Q: An exposed phenylalanine, flanked by a valine and a second phenylalanine, marks this site on the S1 motif domain of Sphingopyxis alaskensis polyribonucleotide nucleotidyltransferase.

The target sequence is: GKIYDGKVVNLVDFGAFVNFMGGKDGLVHVSEIRNERVEKVADVLSEGQDVKVKVLEIDPRGKVRLSMR

The starting antibody Fv is: VH: EVQLVESGGGLVQPGGSLRLSCAASGFTFSSSIMNWVRQAPGKGLEWVSWIISTGGSTYYADSVKGRFTISRDNAKNSLSLQMNSLRDEDTAVYYCARLPFSASSTKPEVWGQGTTVTVSS VL: DIQMTQSPSSVSASVGDRVTITCRASQGISSKLAWYQQKPGKAPKFLIYAASNLDSGVPSRFSGSGSGTDFTLTISSLQPEDFATYYCLQLQSEPLTFGGGTKVEIK

The predicted pose of the binder on its target:
């Protein structure tokens, strides 16, 4: 539930990779960018953009799912 | 000129290891997601792995997971693929590539010419 | 994983023929599909991104269409330099997956 400051690293067609906590990366899926439907990630996010994210889950290999909702 | 040049291919026995390298020039390597794609003789293209621009997230096809490690050195504009526990089915031409995500900048897609790995007794 | 089923696996055609190649995704991929051309011994050459947008320098006889699960590459009038193998690639999710390829051969 805690909210972190993050920075958009890369955009892909299904979401955005975000660096947060000074070195960790996670993925914000396109469905987790806004409460309303987002058709194209690049319409709402840019590489280098400062964002706020919360952690949804961390899988057993340490891969992190994030949300901006 | 945007260019990717692979190296490090060769003949290796099953169970052996090789390290492939890819030298990048003509674009901002440090902001690009980079990929390895392979093609076995007479077969189609198979995506192998990608790494995000920071190196912090990596992904692998199930066929290579646990045996291959993708890495990058942004100071040297280089991409690497460490291949361990090689099998006959890993025989292929290996390409490094920047692939055309529509969310990325308008930078053009680019592929190297490939490096050949032959795994044979 | 998203499977890309490409058909036909090969087609024999003459210069001037209209050639149509299809890819079907096992689940919806919106328009997140690219098309490639590959000649023997060469790296793949990028043709089309986002299902329908021609890359710079690609001849206008190439076109792409489709959305969701069904996609088509069309060559309106085949030229001698178009004999090659064509692949689709889905960019919706990892692992990225190619279709099996369509070899366009001279009749």

How do they meet?

A: All structures and outcomes here are computed predictions, not laboratory measurements. Numbering is sequential along each chain and follows no antibody scheme. Heavy-chain Trp50, Ile52, Ser57 and Tyr59 of CDR-H2 surround target Phe17. CDR-H1 meets target Asn10, CDR-H3 lies along Leu11 to Asp13, and the light chain reaches Asp13 and Phe14.

Q: What does heavy-chain F101L do?

A: It is predicted to be neutral. Leucine, also hydrophobic, keeps this CDR-H3 position against target Val12. Its backbone gains a hydrogen bond to target Asp13 while that of heavy-chain Ser102 loses one, plausibly an even trade. The parent sequence, meaning the best so far, stays unchanged.

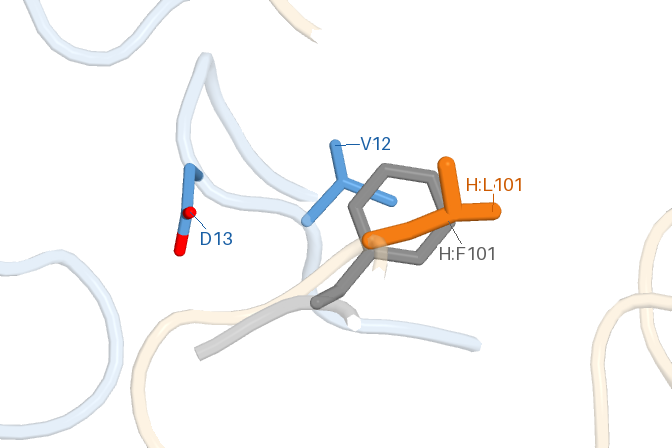
Heavy-chain F101L, with the old side chain gray, the new one orange, and target Val12 and Asp13 blue. Here and below, any dashes link polar atoms that lie close in one sampled model; the text follows the consensus of the predictions, so the two can differ.

Q: And heavy-chain S31N/F101N?

A: This variant is predicted to boost binding and becomes the parent sequence. Position 31 in CDR-H1 retains its backbone hydrogen bond to target Asn10. Asn101 gives up the packing against target Val12 and only grazes Leu11 to Asp13. These contacts don't explain the gain, and neither mutation can be credited alone.

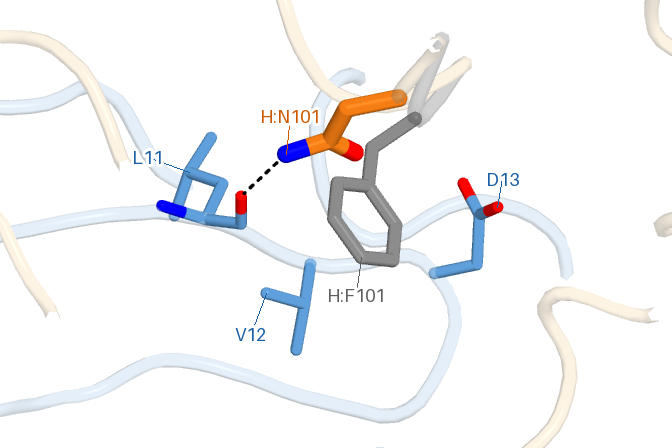
Heavy-chain F101N beside target Leu11, Val12 and Asp13.

Q: How about heavy-chain Y59H/N101Y?

A: The pair is predicted to be deleterious. His59 hydrogen-bonds to target Lys63 but lacks tyrosine's contact with Phe17. Tyr101 rests on target Val12, while heavy-chain Ala103 loses its contacts with Val12 and Asp13. Either mutation could be responsible.

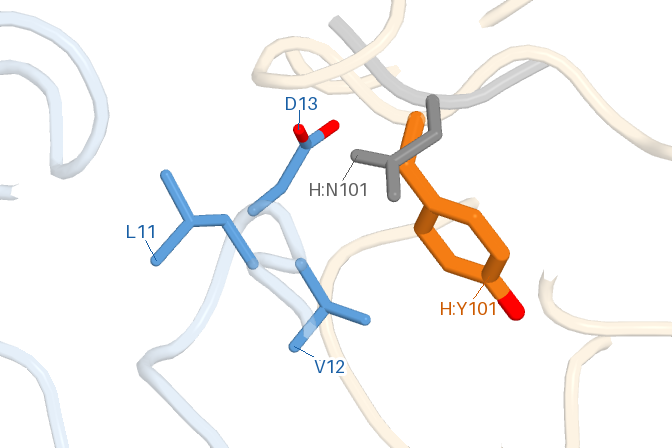
Heavy-chain N101Y near target Leu11, Val12 and Asp13.

Q: What about heavy-chain N101F with light-chain Q92K?

A: Together they are predicted to diminish binding. Phe101 regains target Val12, but heavy-chain Trp50 loses it. In CDR-L3, lysine merely brushes target Phe14, as glutamine does. This fits a preference for heavy-chain Asn101, though the added charge may also matter.

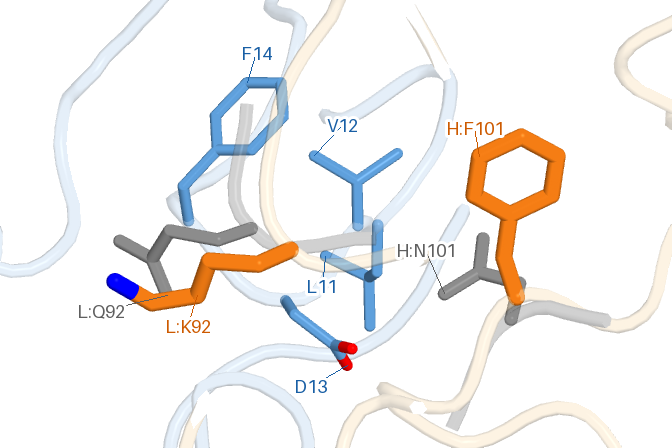
Heavy-chain N101F and light-chain Q92K with target Leu11 through Phe14.

Q: Does light-chain S93T matter?

A: Its predicted effect is neutral, and the parent sequence stands. Both side chains only skim target Phe14, so the extra methyl apparently finds little to grip.

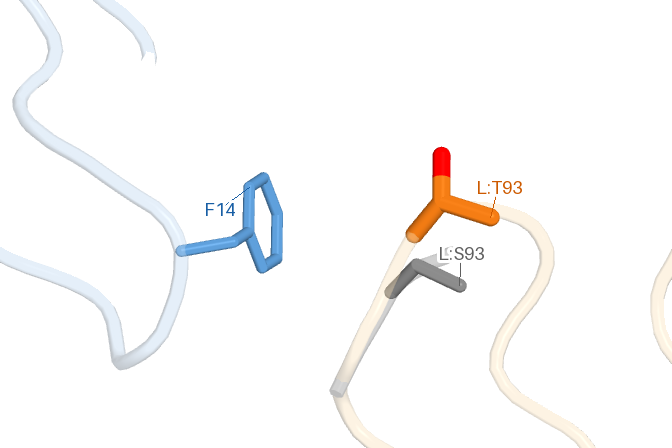
Light-chain S93T beside target Phe14.

Q: What happens with heavy-chain I33Y/A103E?

A: It is predicted to be strongly deleterious. In the parent sequence, Ile33 lies against target Asn10, and Ala103 contacts target Leu11, Val12 and Asp13. The variant cannot be placed reliably, so crowding by tyrosine and repulsion between glutamate and Asp13 are only possibilities.

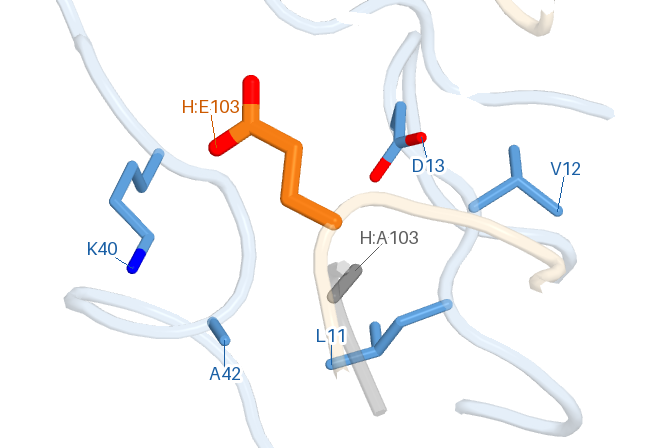
Heavy-chain A103E laid onto the parent's pose near target Leu11, Val12 and Asp13.

Q: And heavy-chain S57K?

A: This single mutation is predicted to diminish binding sharply. The small serine fits against target Phe17, whereas lysine yields no dependable binding geometry. A long, charged side chain may fit poorly here, particularly near target Lys63.

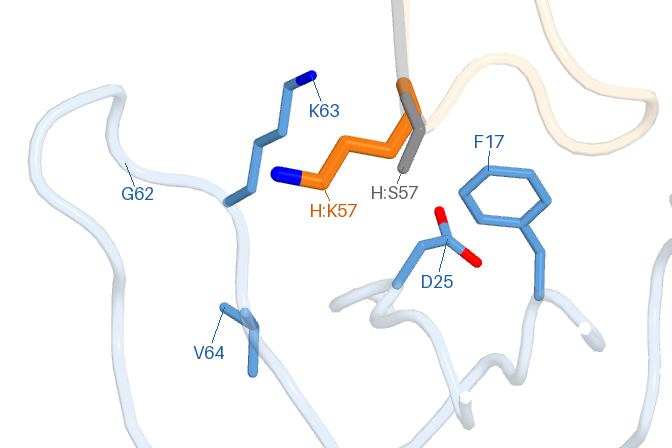
Heavy-chain S57K with target Phe17, Asp25 and Lys63.

Q: How does heavy-chain W50E fare with light-chain L91K?

A: The combination is predicted to be highly deleterious. Trp50 covers target Val12 and Phe14 in the parent sequence, while Leu91 lightly touches target Asp13 and Phe14. The variant's placement is uncertain. Putting two charges beside a hydrophobic patch is probably costly, but their effects can't be separated.

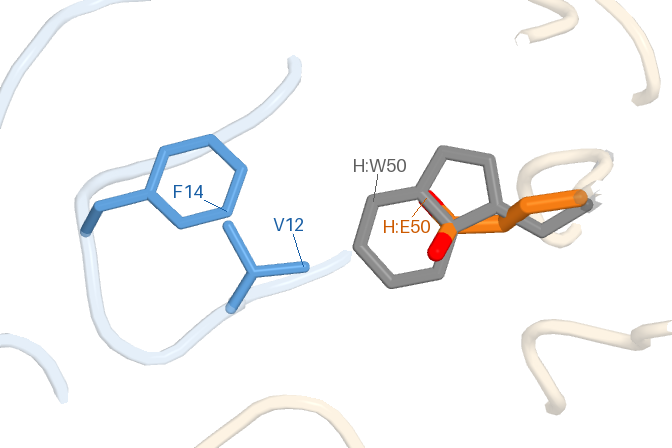
Heavy-chain W50E laid onto the parent's pose beside target Val12 and Phe14.

Q: What does heavy-chain G56N bring?

A: No clear change is predicted, so glycine stays. Asparagine turns a glancing contact with target Asp25 into a hydrogen bond, but neighboring heavy-chain Ser57 comes off target Phe17, perhaps cancelling the benefit.

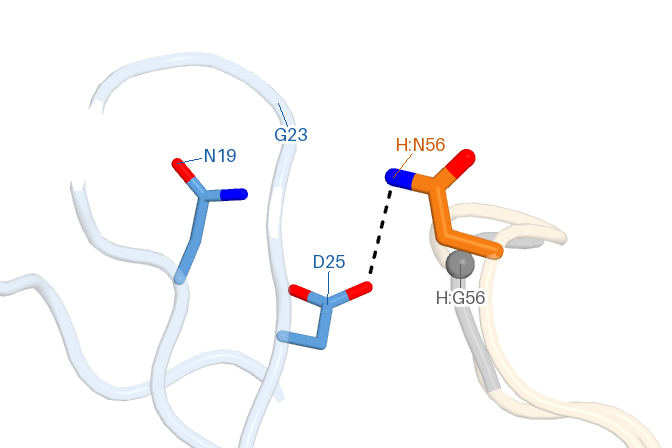
Heavy-chain G56N near target Asn19, Gly23 and Asp25.

Q: And heavy-chain I52L/N101R?

A: Binding is predicted to diminish. Leucine preserves isoleucine's packing against target Phe17 and Asp25, and Arg101 only grazes target Asp13. Nearby, heavy-chain Ser57 loses Phe17 and heavy-chain Ser102 loses its hydrogen bonding to Asp13, suggesting that the cost lies in disturbed neighbors.

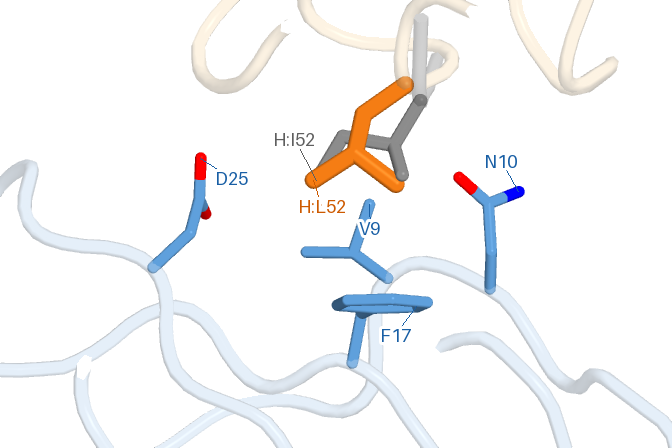
Heavy-chain I52L among target Val9, Asn10, Phe17 and Asp25.

Q: What about heavy-chain S53A?

A: It is predicted to be neutral and isn't kept. The side-chain hydrogen bond to target Asn10 disappears while the backbone one persists, so the hydroxyl seems dispensable.

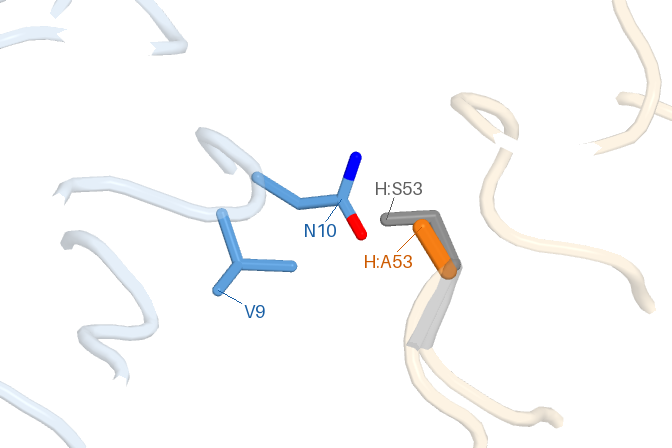
Heavy-chain S53A beside target Val9 and Asn10.

Q: How does heavy-chain I33Y/N101H turn out?

A: It is predicted to diminish binding greatly. No trustworthy complex shows what replaces Ile33's packing against target Asn10 or Asn101's light contacts. Both variants containing Tyr33 fare badly, which casts suspicion on the bulky ring without isolating it.

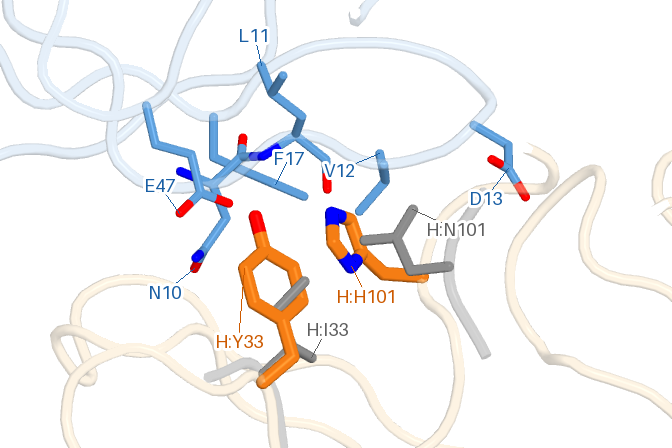
Heavy-chain I33Y/N101H laid onto the parent's pose with target Asn10 through Asp13, Phe17 and Glu47.

Q: And heavy-chain T54M/N101H?

A: This variant is predicted to be severely deleterious, with no reliable docking arrangement. Thr54 ordinarily touches target Val9 and hydrogen-bonds to target Asp25. Methionine is longer and lacks the hydroxyl, a plausible cost, but His101 is shared with the previous variant and could contribute.

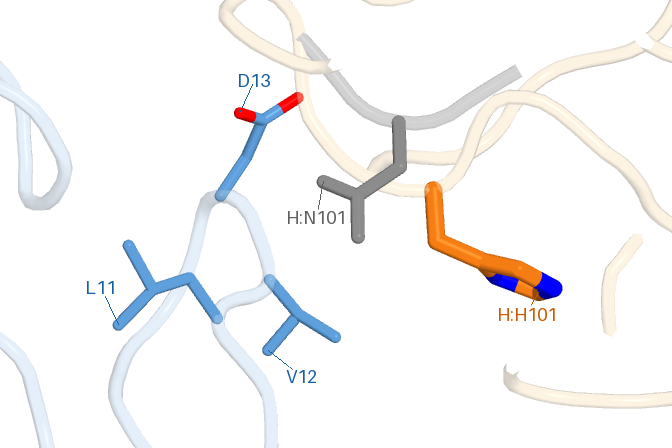
Heavy-chain N101H near target Leu11, Val12 and Asp13.

Q: What about heavy-chain A103N with light-chain E94R?

A: The pair is predicted to be beneficial, and both mutations join the parent sequence. Where alanine contacts target Leu11 to Asp13, Asn103 extends to target Val41 and Ala42, hydrogen-bonding to their backbones, to that of Val12, and to Asp13. An amide suits exposed backbone because it both donates and accepts hydrogen bonds. Arg94 keeps glutamate's contact with target Phe14 and adds Phe17, while heavy-chain Tyr59 loses target Phe17 and Lys63. The new bonds may explain the gain, but neither mutation is isolated.

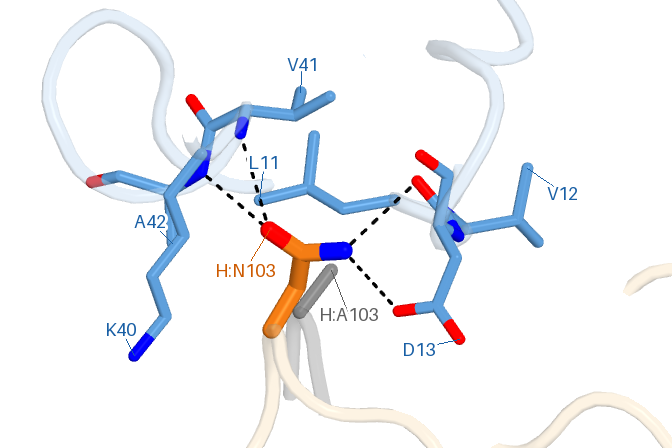
Heavy-chain A103N with target Leu11 through Asp13 and Lys40 through Ala42.

Q: What does light-chain P95S do?

A: It is predicted to boost binding and is carried forward. Neither residue at this CDR-L3 position touches the target consistently. Heavy-chain Tyr59 regains target Phe17, while heavy-chain Trp50 loses target Val12 and heavy-chain Ser102 loses its backbone bond to target Asp13. Removing proline may let the loop settle differently, though the contacts leave the cause unclear.

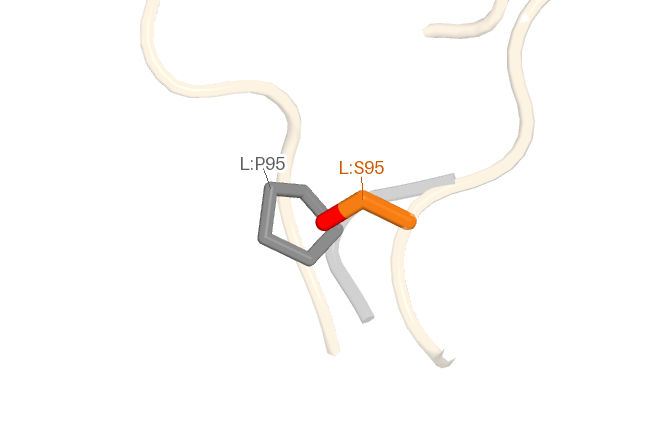
Light-chain P95S, with no target residue close enough to draw.

Q: Which design is best overall?

A: The one carrying heavy-chain S31N/F101N/A103N and light-chain E94R/P95S. It is predicted to be far better than the start, with moderate confidence in its interface.

Its sequence is: VH: EVQLVESGGGLVQPGGSLRLSCAASGFTFSNSIMNWVRQAPGKGLEWVSWIISTGGSTYYADSVKGRFTISRDNAKNSLSLQMNSLRDEDTAVYYCARLPNSNSSTKPEVWGQGTTVTVSS VL: DIQMTQSPSSVSASVGDRVTITCRASQGISSKLAWYQQKPGKAPKFLIYAASNLDSGVPSRFSGSGSGTDFTLTISSLQPEDFATYYCLQLQSRSLTFGGGTKVEIK

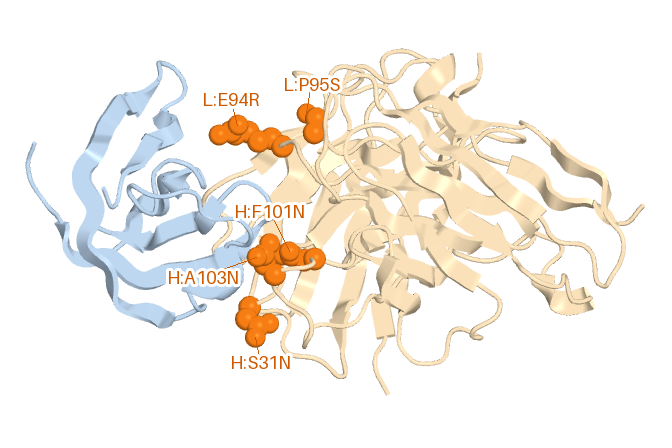
The final complex, with the target pale blue, the binder pale orange and the changed side chains as orange spheres.

Q: What does this target want from a binder?

A: The predictions favor aromatic and hydrophobic cover for target Phe14 and Phe17, supplied by heavy-chain Trp50, Ile52 and Tyr59 with small Ser57 alongside. Light-chain Arg94 adds packing against Phe14, and serine is preferred to proline next to it.

Around that patch, they favor compact polar side chains. Heavy-chain Thr54 hydrogen-bonds to target Asp25, while heavy-chain Asn101, Ser102 and Asn103 collectively engage target Asp13 and nearby backbone. Heavy-chain Ile33 and the backbones of Asn31 and Ser53 hold target Asn10, and heavy-chain Lys107 forms a salt bridge with target Glu47.

They disfavor lysine at heavy-chain 57. On evidence from paired mutations only, they also discourage charge at heavy-chain 50 or light-chain 91, bulk at heavy-chain 33 or 54, glutamate at heavy-chain 103, and large replacements for heavy-chain Asn101.